# A minibinder against a COQ10 START domain protein

A phenylalanine on a loop, flanked by a glycine and leucines, marked the binding site on the coenzyme Q-binding protein COQ10 START domain-containing protein of *Rhodopila globiformis*. All structures and binding outcomes here were computed, not measured.

Target sequence: MAQSAESFTGRDDMATYHAQVDLPYPPQQIFALVADIESYPQFLHHLASARIRRRKDNTLWVEQVVRLGFLRLKFSTRALLEPPTRLRVVCHDSLFGMFDQAWHFTPIASGGTRLGCHATYEVRSGLLRLGLGAALPEMLATTVKGFETRAGQLYGPAR

Starting binder, 82 residues: MYAIKPRDGGYVVYARDEDGNFTESAYLPVPPDVRFATREEAEAYFRERAEEYEAENGVPMTEALYAVFVALALEAQEAANR

The two are predicted to dock like this:
């Protein structure tokens, strides 16, 4: 069970997001889809751009521009790849705070994949951080749905 | 701590990256020649355009988001007066 509510009074300023979806494609294919970060703007509407600036070993340094209403927010993230089972995205920024997200790709009996998403992020005072914190669960849910739809487009039956 | 400057049809917000350097961190596409005499005018500007936002982004406008947009637009307008 995941909750998005922040705790307080001996609590931290962190919120969490959790979701999963079962997809009828093997883990290697779902991992490849999620790892193809520069393609994200083609199917994730809240992303205006995504660029890999550097690659070293299993780490990608990524710059992404996210739409938040009338704002465009630029995030510099690191993606840590553990193919084909896990991909972690971390971000720390003085304007937006901290964001730590893990994708899990678990084989299931049908030959498909259970795609899991867990994210932990700051919800602090400060007007921009509060607004981002309120919007972030919806953007994450949209991202999970976007991967489900895109997987069907890439790996589903021809039309 | 951040700085806001006009640029090509909007305002750029600069913030410190993880290395401590000021870099572009956000962009607000409110034309600098659109000016607000009151907070209420700024809020009306964004509310009149809320349908475009929701259609484009798929994320509902919240009171927290309106507060963010209004505060940044007014601060940017003030900074541009220098």
């Amino acid at each position: 069970m995941a909750q998005s509510a922040e705790s307080f009074t001996g609590r931290d300023d962190m919120a969490t997001y959790h979701a999963q979806v079962d997809l009828p494609y093997p883990p290697q294919q779902i991992f490849a889809l999620v790892a193809d970060i520069e393609s994200y703007p083609q199917f994730l509407h809240h992303l205006a751009s995504a660029r890999i600036r550097r690659r070293k070993d299993n780490t990608l340094w990524v710059e992404q521009v996210v739409r938040l209403g009338f704002l465009r927010l630029k995030f510099s993230t690191r993606a840590l790849l553990e193919p084909p089972t896990r991909l972690r995205v971390v971000c720390h920024d003085s304007l937006f705070g901290m964001f730590d997200q893990a994708w899990h790709f678990t084989p299931i009996a049908s030959g498909g994949t259970r795609l899991g998403c867990h994210a932990t992020y700051e919800v602090r005072s400060g007007l921009l951080r509060l607004g981002l914190g309120a919007a972030l669960p919806e953007m994450l849910a949209t991202t999970v749905k976007g991967f489900e739809t895109r997987a069907g487009q890439l790996y589903g039956p021809a039309r | 701590m951040y700085a806001i400057k006009p640029r090509d049809g909007g305002y750029v917000v600069y913030a410190r990256d993880e290395d401590g350097n000021f870099t572009e961190s956000a962009y607000l596409p409110v034309p600098p020649d659109v000016r607000f005499a009151t907070r209420e005018e700024a809020e009306a500007y964004f509310r009149e355009r809320a349908e475009e936002y929701e259609a484009e982004n798929g994320v509902p406008m919240t009171e927290a988001l309106y507060a963010v947009f209004v505060a940044l637009a007014l601060e940017a307008q003030e900074a541009a007066n220098r």

In the starting model, the binder's third strand paired with the backbone of target Arg72 and Lys74, while its two helices gathered around target Leu68 to Leu71. Each trial altered the baseline, the best design up to that point. Substituted residues always belong to the binder.

## Around the target's Phe70 loop

Trial 1 changed Leu28 to Ala in the third strand, where the leucine had rested against target Phe70 and Leu71. Predicted binding was much weaker. No reliable pose emerged, probably because a methyl group could not fill the space beside these hydrophobic residues.

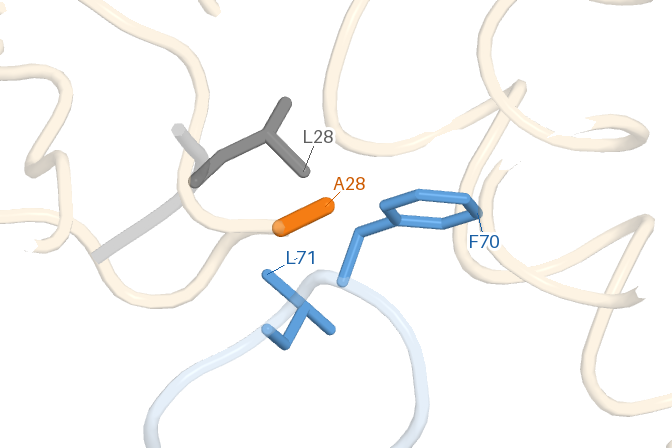
Leu28 to Ala, overlaid on the earlier pose near target Phe70 and Leu71, with the old side chain gray, the new one orange and target residues blue. Only one of the repeated predictions is pictured each time, with dashes for its possible hydrogen bonds; the discussion ignores those that don't recur across predictions.

Trial 2 combined Ala55 to Val and Val59 to Ile. Ala55, in the first helix, had no lasting target contact, and Val59, in the following loop, only grazed target Met139. The predicted effect was neutral. Neither new side chain engaged the target, which may explain why the extra bulk mattered little.

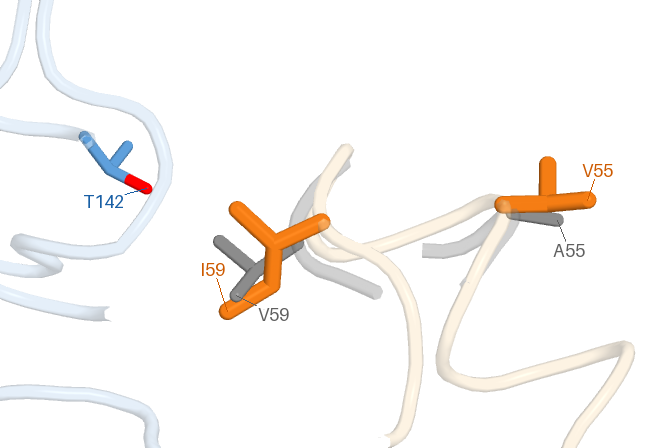
Val59 to Ile and Ala55 to Val with target Thr142, the old binder overlaid on the new pose.

In trial 3, Tyr53 to Phe came with Asn81 to Gln. Tyr53 had lain against target Leu68 and Gly69 from the first helix, while Asn81 sat clear of the interface. The predicted effect was strongly negative, and the complex could not be modelled with confidence. Loss of the tyrosine hydroxyl was the likelier cause, though it was not tested alone.

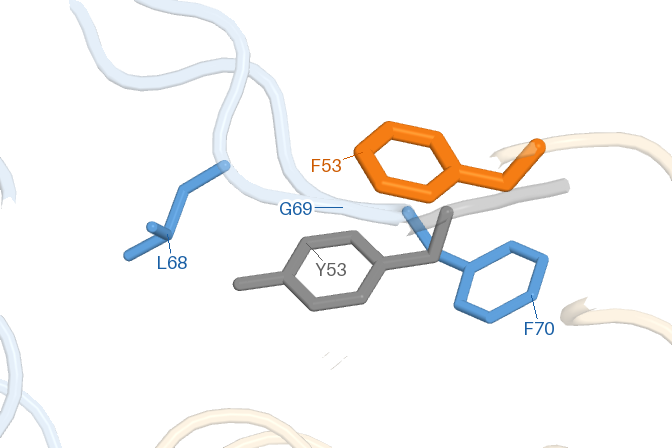
Tyr53 to Phe beside target Leu68, Gly69 and Phe70.

Trial 4 introduced Glu24 to His and Met61 to Gln. Glu24, in the third strand, had brushed target Lys74, and Met61, between the helices, had covered target Phe70. Predicted binding became far weaker. His24 reached target Leu95, and Gln61 met target Gly69 instead of Phe70. Losing either the nonpolar cover on the ring or the negative charge near the lysine could have been responsible.

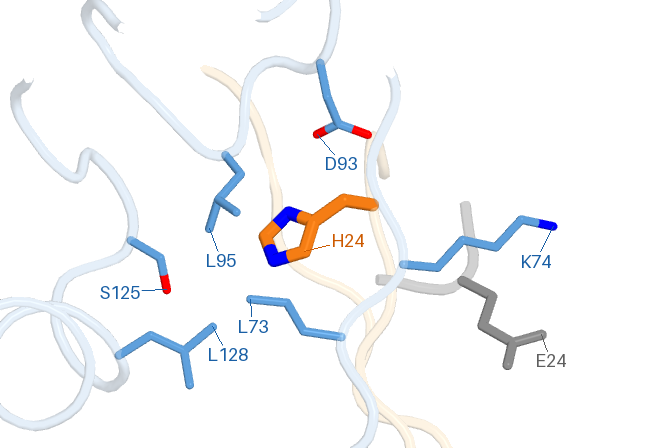
Glu24 to His near target Leu73, Lys74, Asp93 and Leu95, the old binder overlaid on the new pose.

## The second helix and its neighbors

Trial 5 changed Ala67 to Tyr at a second-helix position that had only skimmed target Leu127. The predicted effect was negative. The tyrosine found no steady partner, while binder Asn57 lost target Arg67 and Gly69, and binder Leu72 lost target Leu71. The large ring may have shifted the binder's seating.

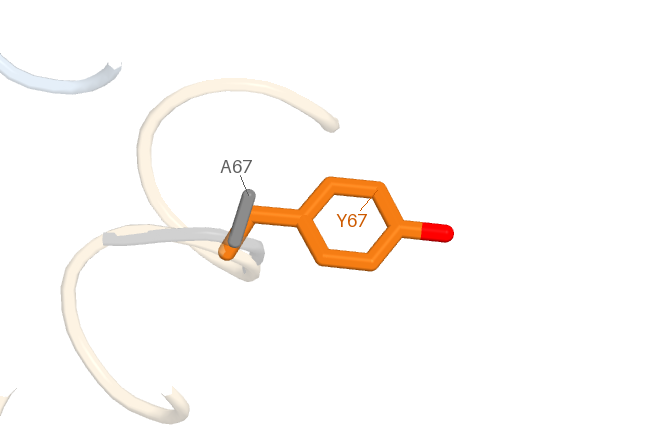
Ala67 to Tyr, the old binder overlaid on the new pose, with no target residue close enough to draw.

Trial 6 paired Phe46 to Trp with Val68 to Ala. Phe46, in the first helix, had touched target Phe70, and Val68 had leaned on target Leu127 and Leu128. Predicted binding was much weaker, with no dependable pose. Crowding at the loop, a gap against the target helix, or both might account for this.

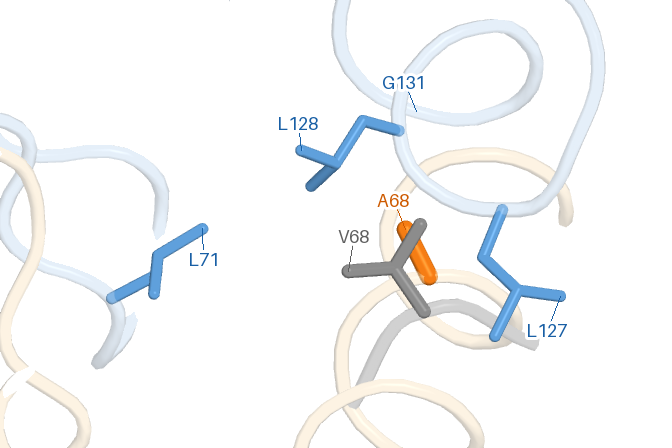
Val68 to Ala near target Leu71, Leu127, Leu128 and Gly131.

Trial 7 made Ala55 to Leu and Phe69 to His. Ala55 was away from the target, whereas Phe69, in the second helix, had nestled against target Leu68 through Leu71. Predicted binding was stronger, and this design became the baseline. His69 still lay against the loop but also hydrogen-bonded to the backbone of target Leu68, Phe70 and Leu71. A polar ring plausibly suited that exposed backbone. Leu55 made no steady contact, although its contribution could not be separated.

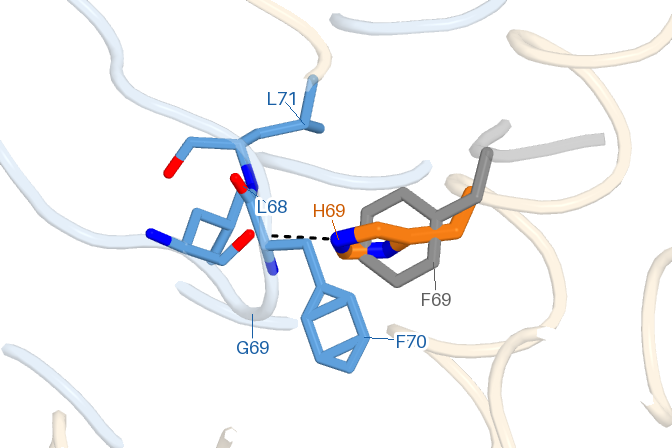
Phe69 to His against target Leu68, Gly69, Phe70 and Leu71.

## The rim of the interface

Trial 8 changed Glu56 to Asp in the first helix, where the glutamate now had only glancing contact with target Arg67 and Arg72. Predicted binding was essentially unchanged. The shorter acid had no steady target contact, suggesting that this position had contributed little.

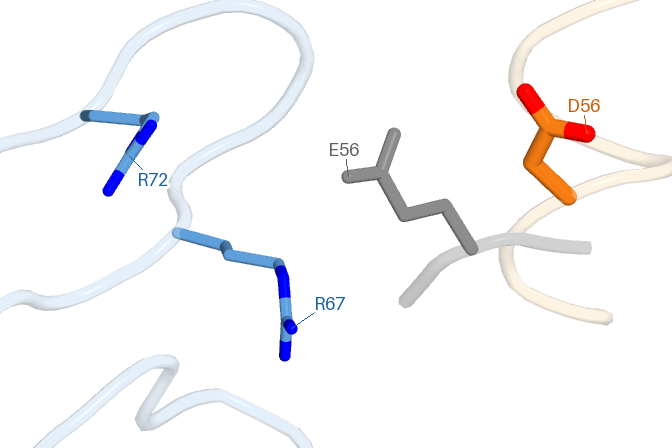
Glu56 to Asp near target Arg67 and Arg72.

Trial 9 joined Glu18 to Tyr with Phe46 to Tyr. Glu18, on the loop between the second and third strands, had lightly touched target Arg78 and His92, and Phe46 had met target Phe70. The predicted effect was negative. Tyr18 spread across target Arg78, Val90, Cys91 and His92, and Tyr46 kept Phe70, but binder Ala15 lost target Leu95. The added packing perhaps failed to repay the removal of an acid near the arginine, or the new hydroxyl at position 46 fitted poorly.

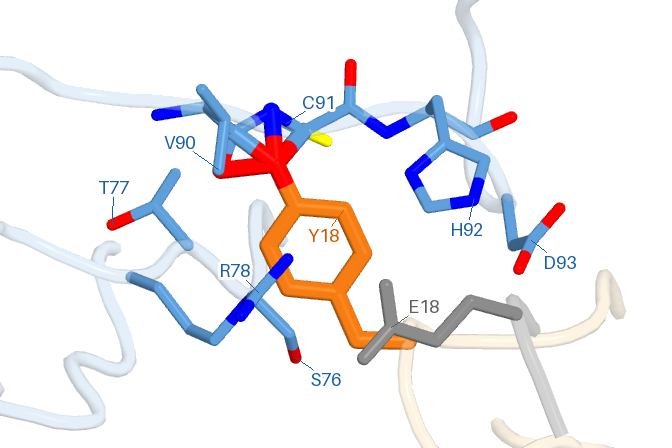
Glu18 to Tyr near target Arg78, Val90, Cys91 and His92.

## Where the helices met the target loop

Trial 10 brought together Ala50 to Gly and Leu65 to His. Ala50, in the first helix, had lacked a steady contact, and Leu65, in the second, had pressed on target Leu68. The predicted effect was positive, and both substitutions entered the baseline. His65 kept the Leu68 contact and Gly50 just reached target Phe70, which binder Phe46 released. Binder Glu24 and Thr62 gained hydrogen bonds to target Lys74 and Glu138, respectively. A small repositioning may have helped, but neither substitution could be credited alone.

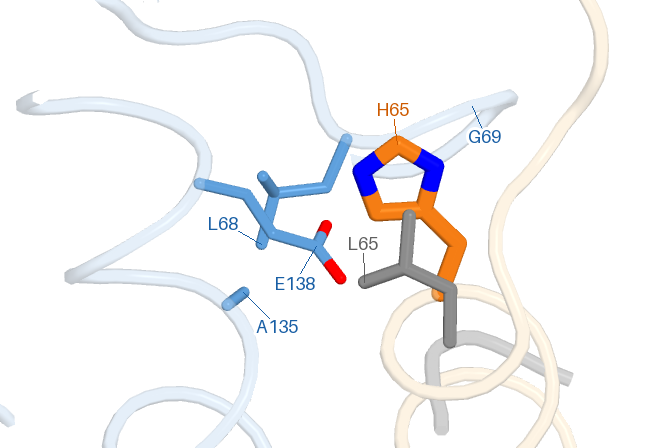
Leu65 to His among target Leu68, Gly69, Ala135 and Glu138.

## The strands and their turn

Trial 11 changed Ala26 to His in the third strand, where the alanine had sat just within reach of target Leu71, Arg72, Leu73 and Leu95. Predicted binding was far weaker. His26 contacted target Leu73, but binder Met1 and Arg16 lost their hydrogen bonds to target Ser94. The ring probably wedged apart surfaces that a methyl group had allowed to meet.

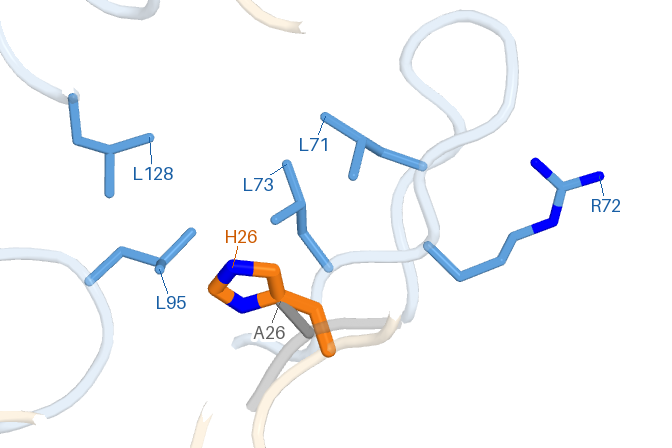
Ala26 to His among target Leu71, Arg72, Leu73, Leu95 and Leu128.

Trial 12 combined Leu28 to Gln with Ala71 to Val. Leu28 had rested on target Leu71, and Ala71, in the second helix, had grazed target Leu127. The predicted effect was severely negative, leaving no trustworthy pose. Together with trial 1, this suggested that position 28 needed hydrophobic bulk, although the valine could also have interfered.

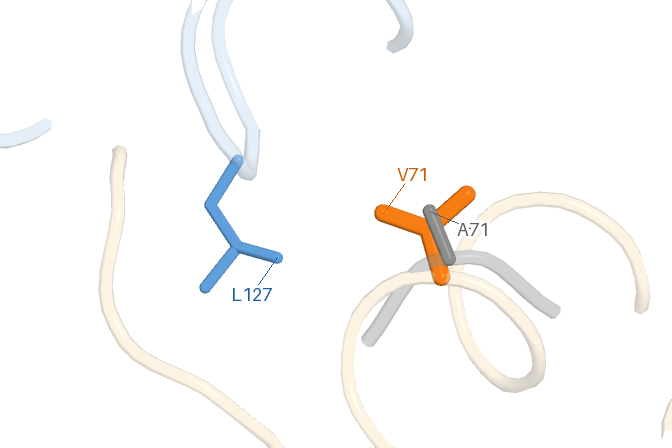
Ala71 to Val beside target Leu127, the variant overlaid on the earlier pose.

Trial 13 changed Glu18 to Asp. In the current baseline, the glutamate had formed a salt bridge with target Arg78. Predicted binding grew stronger, and Asp18 was carried forward. The salt bridge gave way to a backbone hydrogen bond with target His92, while binder Tyr2 gained target Leu95 and Arg129, and binder Ala26 gained target Leu73. Aspartate often suits tight turns, and it may have let this one settle closer while retaining the charge that tyrosine had removed.

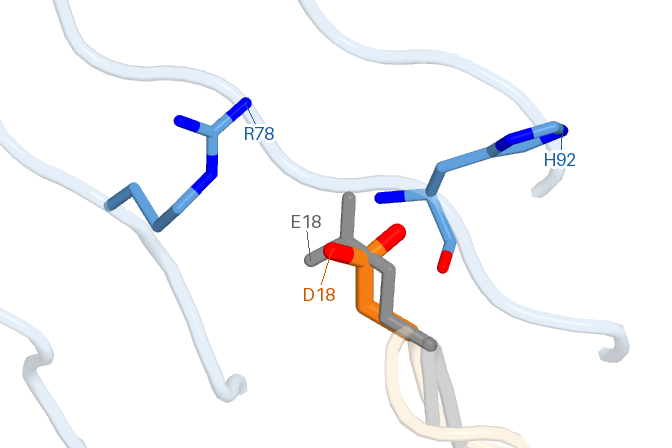
Glu18 to Asp near target Arg78 and His92.

## The target's loop and adjoining strand

Trial 14 made Ala64 to Glu and His69 to Phe. Ala64, in the second helix, had touched target Ala135, and His69 had hydrogen-bonded to the target loop's backbone. Predicted binding weakened greatly. Phe69 packed along the loop without those bonds, and Glu64 moved to target Ala134. This agreed with the reading of trial 7, but placing an acid against a nonpolar patch near target Glu138 could also have been costly.

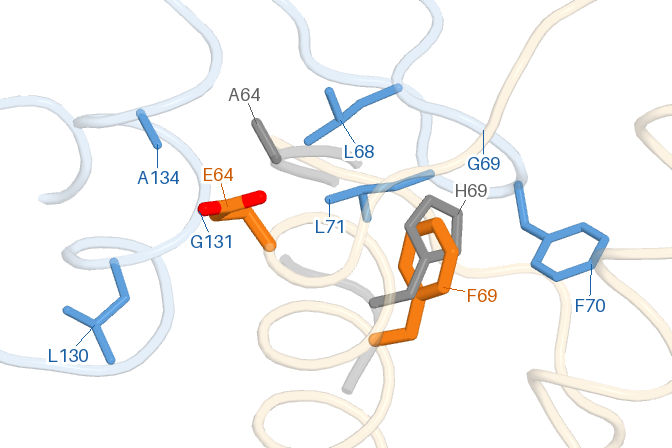
His69 to Phe and Ala64 to Glu with target Leu68 through Leu71, Leu130, Gly131 and Ala134.

Trial 15 paired Tyr27 to Phe with Glu75 to Asp. Tyr27 had made a backbone hydrogen bond with target Arg72, and Glu75, in the second helix, had brushed target Leu128. The predicted effect was negative. Phe27 kept the bond and Asp75 had no steady contact, while binder Tyr2 lost target Arg129 and binder Ala26 lost target Leu73. The contacts did not reveal which substitution was responsible.

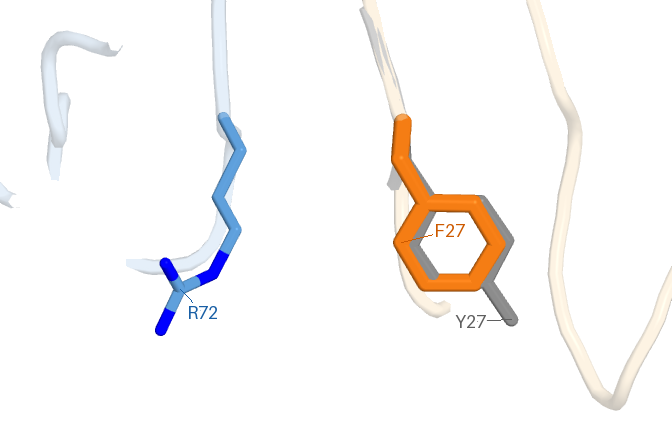
Tyr27 to Phe beside target Arg72.

## What the site favored

The best design came from trial 13 and carried Glu18 to Asp, Ala50 to Gly, Ala55 to Leu, Leu65 to His and Phe69 to His. Its modelled interface was confident, and its predicted binding was much stronger than at the start.

Final binder: MYAIKPRDGGYVVYARDDDGNFTESAYLPVPPDVRFATREEAEAYFRERGEEYELENGVPMTEAHYAVHVALALEAQEAANR

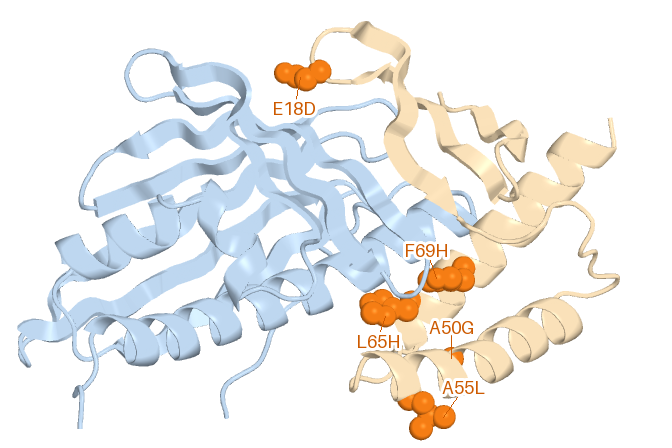
The final complex, with the target pale blue, the binder pale orange and the side chains that differ from the start as orange spheres.

The predictions favored surrounding the target's Phe70 loop with nonpolar surface while satisfying its backbone. Binder Leu28 supplied hydrophobic bulk against target Leu71, and Pro29, Arg49, Tyr53 and Met61 enclosed Phe70. A polar ring at position 69 bonded to the loop backbone, with His65 alongside on target Leu68, though both histidines arrived in paired substitutions.

Binder Ser25 and Tyr27 paired with the target strand, with room between them for a small residue such as Ala26. A short acid was preferred at position 18, near backbone bonds to target His92 and Ser94. Binder Ala64, Val68, Ala71 and Leu72 offered compact nonpolar surfaces to the target's helical region.

The clearest things to avoid were shrinking Leu28 and placing rings at positions 26 or 67. Paired trials also cautioned against enlarging Phe46, making Met61 polar, charging Ala64 or removing the hydroxyls of Tyr27 and Tyr53. Conservative changes at positions 55, 56 and 59 had little predicted effect.